Side-chain replacements in a nanobody against a clostridial Coat F domain protein

The target is a Coat F domain protein from Clostridia: MPLTSKELMLIQDNISMCESNIKYLQGCAQLANDSQIKNLCNQMASEEKNGLQLLIKHINTAGQQ

The starting nanobody, numbered sequentially along its chain, is: QVQLQESGGGLVQPGGSLRLSCAASGFTFDDYYMSWVRQAPEKGLEWVSTISEDTDFLYYKDSVKGRFTVSRDNAKNTLYLQMNSLKPEDAAQYYCARSRKPPLEGNFDPIDLRGQGTQVTVSS

Predicted structure:
Amino acid sequence: MPLTSKELMLIQDNISMCESNIKYLQGCAQLANDSQIKNLCNQMASEEKNGLQLLIKHINTAGQQ
Amino acid sequence: QVQLQESGGGLVQPGGSLRLSCAASGFTFDDYYMSWVRQAPEKGLEWVSTISEDTDFLYYKDSVKGRFTVSRDNAKNTLYLQMNSLKPEDAAQYYCARSRKPPLEGNFDPIDLRGQGTQVTVSS
């Protein structure tokens, strides 16, 4: 079932917000002194980045249908 | 004058490589997502790749992932597409496009400026 124009617009806004959150988590990792907090922030950023790539892949595959 | 100008297209055999360039002028280049889209004869516009304003996020259509590399040089106001391992299905007119939000297949409304395009032909 194809996405509506409204759904695509909301998803496009979410992509920008996800990119900002990834950069925020990477910044928190750079500032953290505790190695466990630093590692957690980096892991969270990496996981969110992977999820963003999968979301875009899914949307662009579904849009072709 | 706000302008995008693509170059670097041409004729190549299957398995070959081309590097496309897109020169931007008349606007603040690093405020925008930049994208490559393409159109084959009698086909609709197809999304190929997008790169974020600061180059941190790169997005590719699945069929070109691993073969194409998008990049940008914000100091030179230039967008690039390195195309390797070209296939006949990659033949198309390639367009450089800017947008405030990433375009998605099925919704190119965020694109507010597109160049004239450069032709890529793949034949043996």
């Amino acid at each position: 079932m194809p996405l509506t124009s409204k759904e695509l617009m909301l998803i496009q806004d979410n992509i920008s917000m996800c990119e900002s959150n990834i950069k925020y988590l990477q910044g928190c990792a750079q500032l953290a002194n505790d190695s466990q907090i630093k590692n957690l922030c980096n892991q969270m950023a990496s996981e969110e980045k992977n999820g963003l790539q999968l979301l875009i892949k899914h949307i662009n595959t579904a849009g072709q249908q | 004058q706000v302008q995008l100008q693509e170059s670097g297209g041409g004729l190549v055999q299957p398995g070959g490589s081309l590097r496309l360039s897109c020169a931007a002028s008349g606007f603040t280049f690093d405020d925008y997502y930049m994208s490559w889209v393409r159109q084959a004869p009698e086909k609709g516009l197809e999304w190929v790749s997008t790169i974020s304003e600061d180059t941190d996020f790169l997005y590719y259509k699945d069929s070109v992932k691993g073969r194409f590399t998008v990049s940008r040089d914000n100091a030179k106001n230039t967008l690039y597409l390195q195309m390797n391992s070209l296939k006949p299905e990659d033949a198309a007119q390639y367009y450089c496009a800017r947008s405030r939000k990433p375009p998605l297949e099925g919704n190119f409304d965020p694109i507010d400026l597109r160049g004239q395009g450069t032709q890529v032909t793949v034949s043996s």

All structures and binding outcomes here are computed, and only experiments could confirm them.

1. The first round applies Y33L+F57V+L58I+Y59T to the starting design, the initial incumbent. Binder Tyr33 in CDR1 and Tyr59 in CDR2 hydrogen-bond to target Glu19, Phe57 lies against target Ile22 and Lys23, and the Leu58 backbone bonds to target Gln53. Computed binding goes down. No reliable pose emerges, plausibly because three aromatic rings and both hydrogen bonds to Glu19 are removed together.

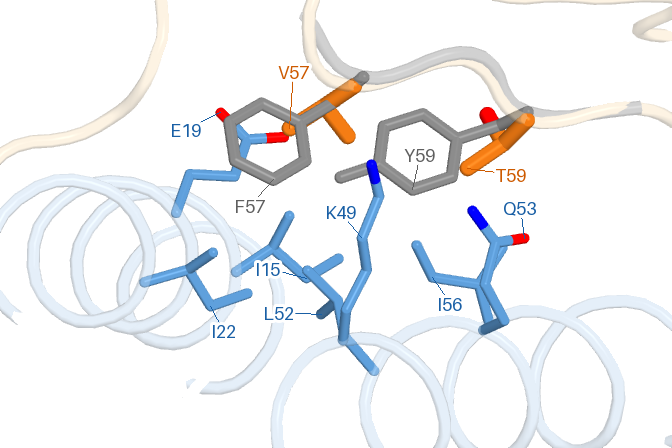
F57V+Y59T is overlaid on the earlier pose near target Glu19, Ile22 and Ile56, with old side chains gray, new ones orange and target residues blue. The close-ups each come from a single predicted structure, whose polar contacts are dashed; the discussion ignores those that don't recur across predictions.

2. D30S+S52R replaces binder Asp30, which has no lasting target contact, and Ser52, which grazes target Glu19. The modelled interface is about as good as before, and the incumbent stays. Arg52 rests against Glu19 without forming a salt bridge. Binder Asp56 gains a bridge to target Lys49 while Asp54 loses one to target Lys23, changes that may cancel.

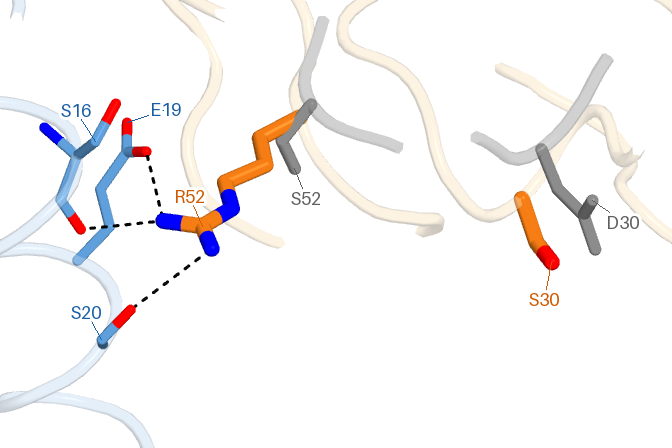
D30S+S52R is shown with target Ser16, Glu19 and Ser20.

3. S52R+N107M alters binder Ser52 again, along with Asn107 in CDR3, which touches target Leu8 and hydrogen-bonds to target Gln12. The pair is predicted to destabilize the complex and is dropped. Methionine cannot keep that hydrogen bond, but without a dependable pose the cause remains uncertain.

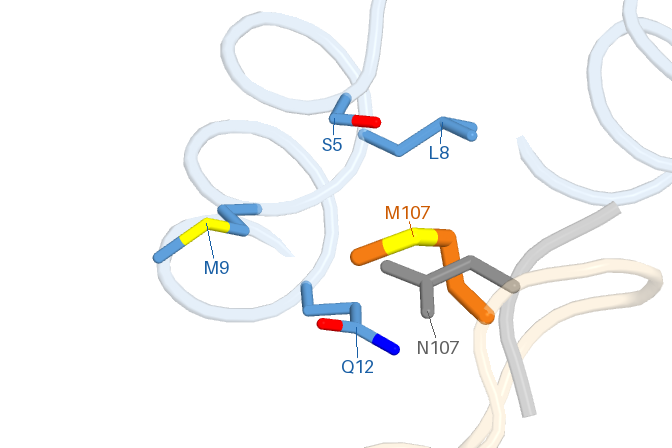
N107M is shown beside target Leu8, Met9 and Gln12.

4. N107M+P110S changes two binder residues that meet target Gln12, Asn107 by a hydrogen bond and Pro110 by packing. Computed binding holds roughly level, so neither replacement is kept. Met107 stays against target Leu8, and Ser110 supplies a hydrogen bond to Gln12 that may compensate for the lost one.

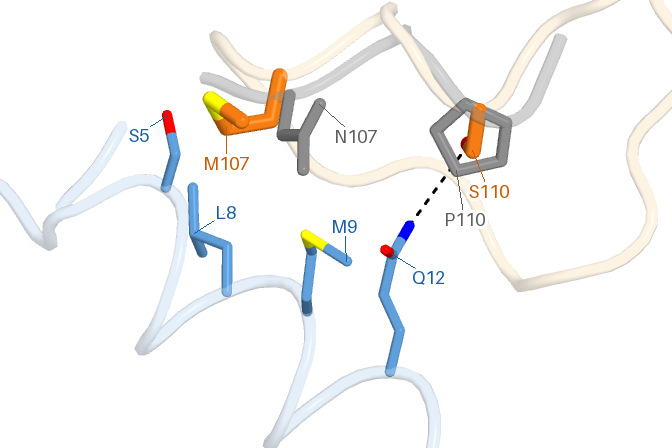
N107M+P110S appears with target Leu8 and Gln12.

5. In F57N+Y59E+N107I+P110N, the replaced binder rings, Phe57 and Tyr59, cover target Glu19, Ile22, Leu52 and Ile56, while Asn107 and Pro110 contact target Gln12. The modelled interface deteriorates. The variant cannot be placed reliably; polar side chains probably suit the hydrophobic patch poorly, and binder Glu59 would bring a like charge toward Glu19.

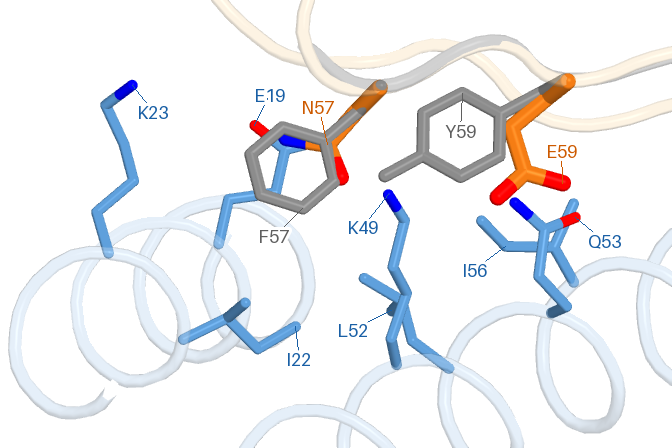
F57N+Y59E is superimposed on the earlier pose beside target Glu19, Ile22, Leu52 and Ile56.

6. S52R+R100K replaces binder Ser52, at the edge of target Glu19, and Arg100, a CDR3 residue with no persistent partner on the target. There is no clear change in computed binding, and the incumbent remains. As in round 2, Arg52 meets Glu19 without bridging to it, and a salt bridge to target Lys49 takes the place of one to Lys23, apparently an even trade.

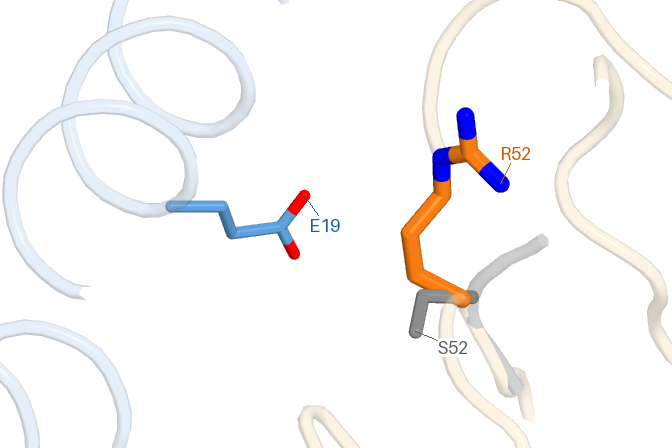
S52R is shown next to target Glu19.

7. Y33K+D54E+L104Y+G106R spans all three binder loops. Tyr33 hydrogen-bonds to target Ser16 and Glu19, Asp54 pairs with target Lys23, Leu104 sits among target Leu8, Gln12, Ile15 and Ile59, and Gly106 skims Leu8. The combination is predicted to destabilize the complex. It yields no trustworthy pose, and crowding by the larger CDR3 side chains or loss of the Tyr33 bonds could be responsible.

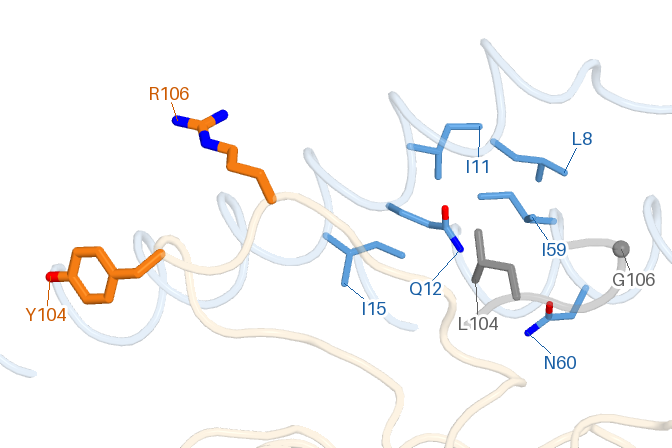
L104Y+G106R is overlaid on the earlier pose near target Leu8, Ile15 and Ile59.

8. This round tests L58I+R100P+N107L+F108H. Binder Leu58 bonds through its backbone to target Gln53, Asn107 contacts target Leu8 and Gln12, and Arg100 and Phe108 make no regular contact. Computed binding stays about the same, leaving the incumbent in place. Ile58 and Leu107 only brush the target, and the links from binder Tyr33 to target Ser16 and from binder Lys101 to target Asp13 disappear, which suggests that both are dispensable.

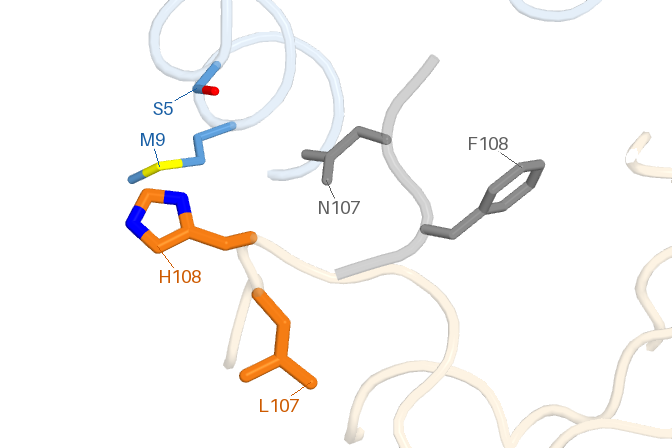
N107L+F108H is shown near target Ser5 and Met9, with the old binder laid onto the new pose.

9. Y33W+D56R+Y59D+L104S replaces both binder tyrosines that bond to target Glu19, the aspartate paired with target Lys23, and the leucine against target Ile15 and Ile59. Computed binding goes down, and the pose is unresolved. Binder Arg56 and Asp59 would each face a like charge and Ser104 offers little hydrophobic surface, though these likely costs cannot be separated.

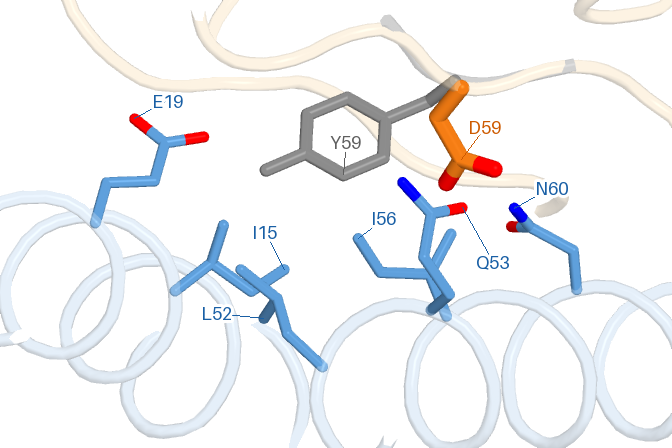
Y59D is superimposed on the earlier pose near target Glu19, Leu52 and Ile56.

10. D30S+N107M involves binder Asp30, which does not steadily engage the target, and Asn107, beside target Leu8 and Gln12. The modelled interface is essentially no better or worse, and the pair is set aside. Met107 reaches target Ser5 and Leu8, perhaps offsetting the loss of the Gln12 bond and of binder Leu104's contact with target Ile15.

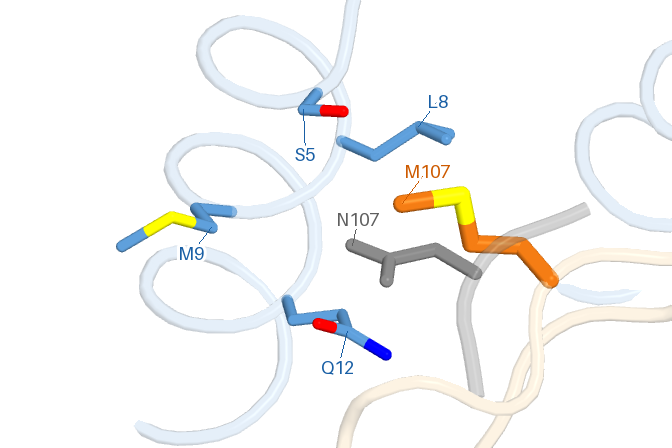
N107M appears with target Ser5, Leu8 and Gln12.

11. P102G+N107M pairs the same Asn107 replacement with one at binder Pro102, which lies on target Ile15 and bonds through its backbone to target Gln12. Computed binding goes up, making this variant the incumbent. The pose shifts: Gly102 disengages, Met107 moves to target Ile56 and Asn60, and binder Pro103, Leu104 and Phe108 gain contacts with target Ile56, Ile11 and Leu8, respectively. Since N107M brings no gain in earlier combinations, glycine's flexibility may be what allows this hydrophobic repacking.

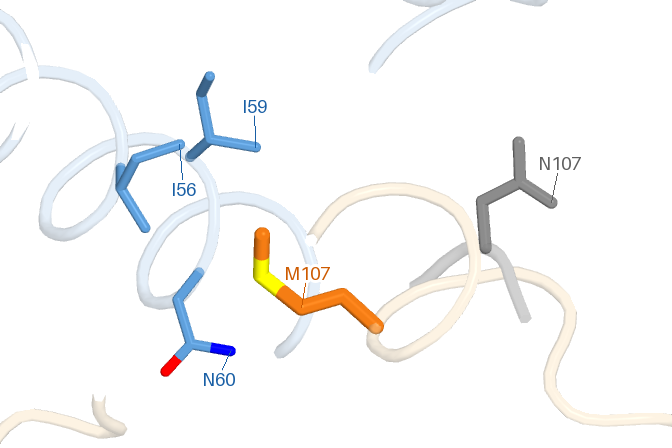
N107M is shown by target Ile56, Ile59 and Asn60, with the old binder laid onto the new pose.

12. The new incumbent receives S52R+G102P+P103I+P110S, which restores the proline at 102. Of the four outgoing binder residues, only Pro103 has a steady partner, target Ile56. The modelled interface improves greatly, and all four replacements are carried forward. In another shifted pose, Arg52 forms a salt bridge with target Glu19, Pro102 lies against target Gln12, Ile15 and Ser16, and both its backbone and Ser110 hydrogen-bond to Gln12. Ile103 hardly reaches the target, while binder Met107 now nestles among target Leu8, Ile11, Gln12 and Ile59. The gain seems cooperative, as neither S52R nor P110S helps in earlier combinations.

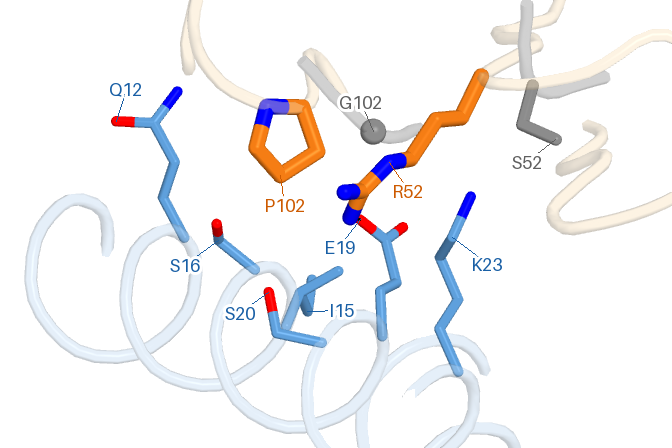
S52R+G102P is shown with target Gln12, Ile15, Ser16 and Glu19.

13. Y59V+P102T+I103N+E105Y replaces binder Tyr59, on target Glu19, Leu52 and Ile56, and Pro102, on target Gln12, Ile15 and Ser16, together with the lightly engaged Ile103 and Glu105. Computed binding goes down sharply. No convincing pose is found, but losing the two well-packed residues is the likeliest cause.

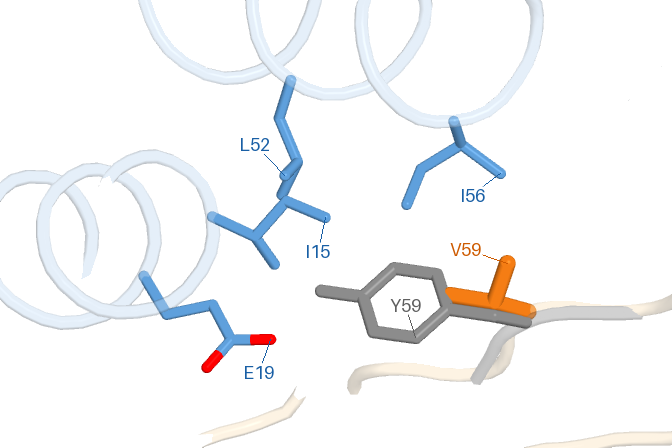
Y59V is overlaid on the earlier pose near target Glu19, Leu52 and Ile56.

14. R52S+M107L exchanges the binder arginine that bridges to target Glu19 and the methionine among target Leu8, Ile11, Gln12 and Ile59. The pair is predicted to destabilize the complex severely. Ser52 makes no lasting contact, binder Glu53 again lies near the like-charged Glu19, and Leu107 retains only Leu8 and Gln12. Poorer charge pairing and leucine's shorter reach may both contribute.

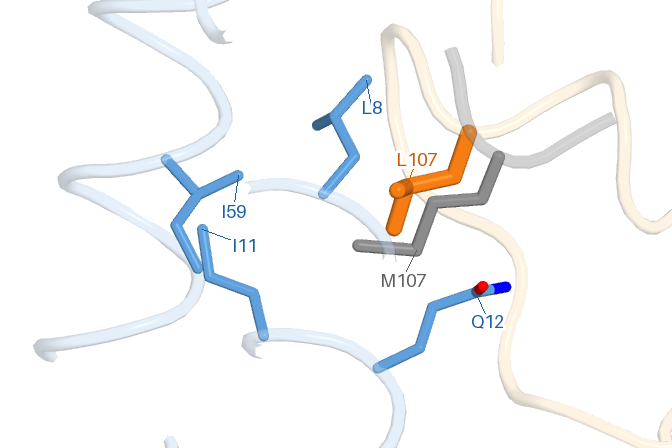
M107L is shown among target Leu8, Ile11, Gln12 and Ile59.

15. In Y33A+F57L+L104V+G106K, binder Tyr33 starts on target Glu19, Phe57 on target Glu19, Ile22, Lys23 and Leu52, Leu104 on target Ile15, Ile56 and Ile59, and Gly106 at the fringe of target Leu8. The modelled interface deteriorates markedly, with no settled pose. Shrinking three contact residues probably leaves gaps, even though each remains hydrophobic.

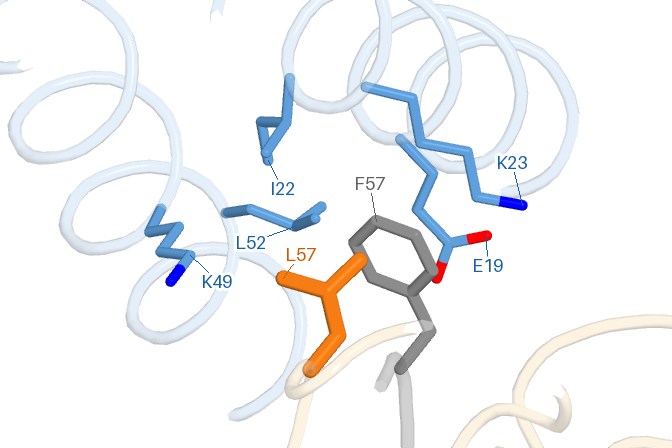
F57L appears beside target Glu19, Ile22, Lys23 and Leu52.

16. R52H+P102M replaces binder Arg52, paired with target Glu19, and Pro102, against target Gln12, Ile15 and Ser16. Computed binding goes down by a wide margin. His52 touches Glu19 without a salt bridge, as expected of a shorter, mostly neutral side chain. Met102 keeps the backbone bond but packs only against Ile15, and binder Tyr60 and Asp62 lose their backbone bonds to target Asn60, suggesting that the disturbance spreads.

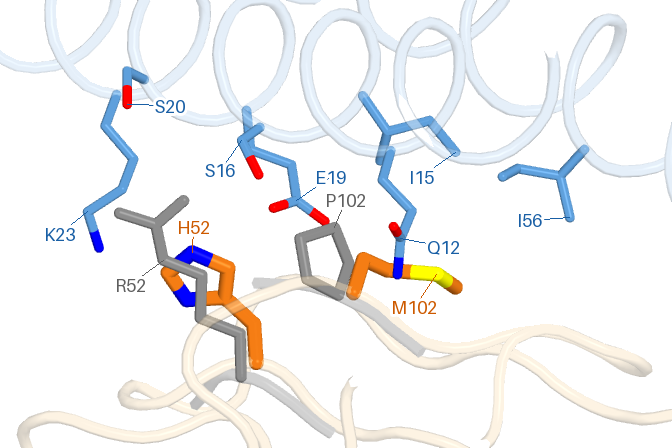
R52H+P102M is shown with target Gln12, Ile15, Ser16 and Glu19.

17. F57Y+S110N alters binder Phe57, which rests on target Glu19, Ile22, Lys23 and Leu52, and Ser110, which hydrogen-bonds to target Gln12. These replacements are predicted to destabilize the complex strongly. The added hydroxyl or the larger amide may fit poorly, but no reliable contacts are available to explain the result.

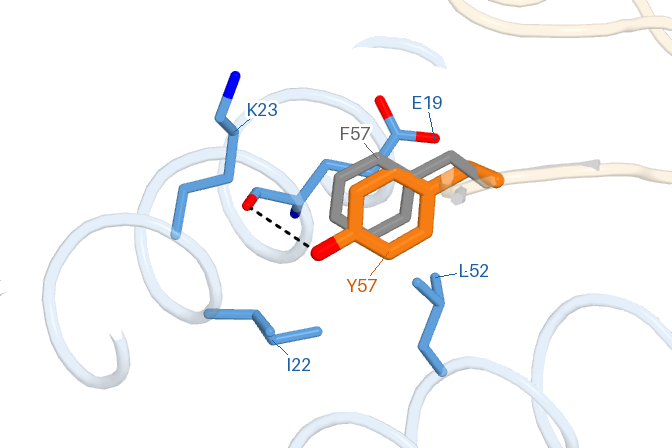
F57Y is shown beside target Glu19, Ile22, Lys23 and Leu52.

The best design is the incumbent from round 12, which differs from the start by S52R+P103I+N107M+P110S. Its computed binding is far better than the starting design's, and its interface is modelled with moderate confidence. Its sequence is: QVQLQESGGGLVQPGGSLRLSCAASGFTFDDYYMSWVRQAPEKGLEWVSTIREDTDFLYYKDSVKGRFTVSRDNAKNTLYLQMNSLKPEDAAQYYCARSRKPILEGMFDSIDLRGQGTQVTVSS

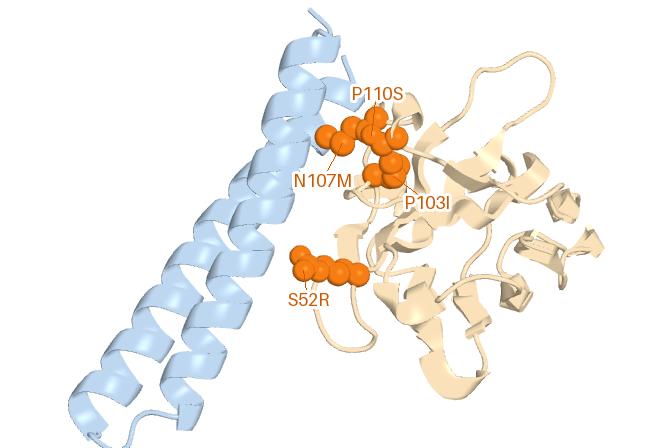
The final complex is shown with the target pale blue, the binder pale orange and side chains that differ from the start as orange spheres.

The predictions favor a binder that surrounds Glu19 on this helical target with hydrogen-bonding tyrosines at positions 33 and 59 and an arginine at 52 placed to form a salt bridge. They also favor covering the hydrophobic surface: binder Phe57 and Tyr59 over target Ile22, Leu52 and Ile56, and binder Leu104 and the long, flexible Met107 over target Leu8, Ile11, Ile15 and Ile59. Target Gln12 is best served by a proline at binder position 102 and a small hydrogen-bonding serine at 110. Binder Glu53, Asp62 and Lys101 add salt bridges to target Lys23, Lys57 and Asp13, respectively, although the last appears dispensable.

The predictions disfavor combinations that shrink the aromatic residues or Leu104, place like charges opposite target Glu19 or Lys23, or remove binder Arg52 once its bridge has formed. Because every round changes several residues, these preferences are inferences, and they depend on context: S52R+N107M lowers computed binding in the starting design, yet belongs to the best one when joined by P103I+P110S.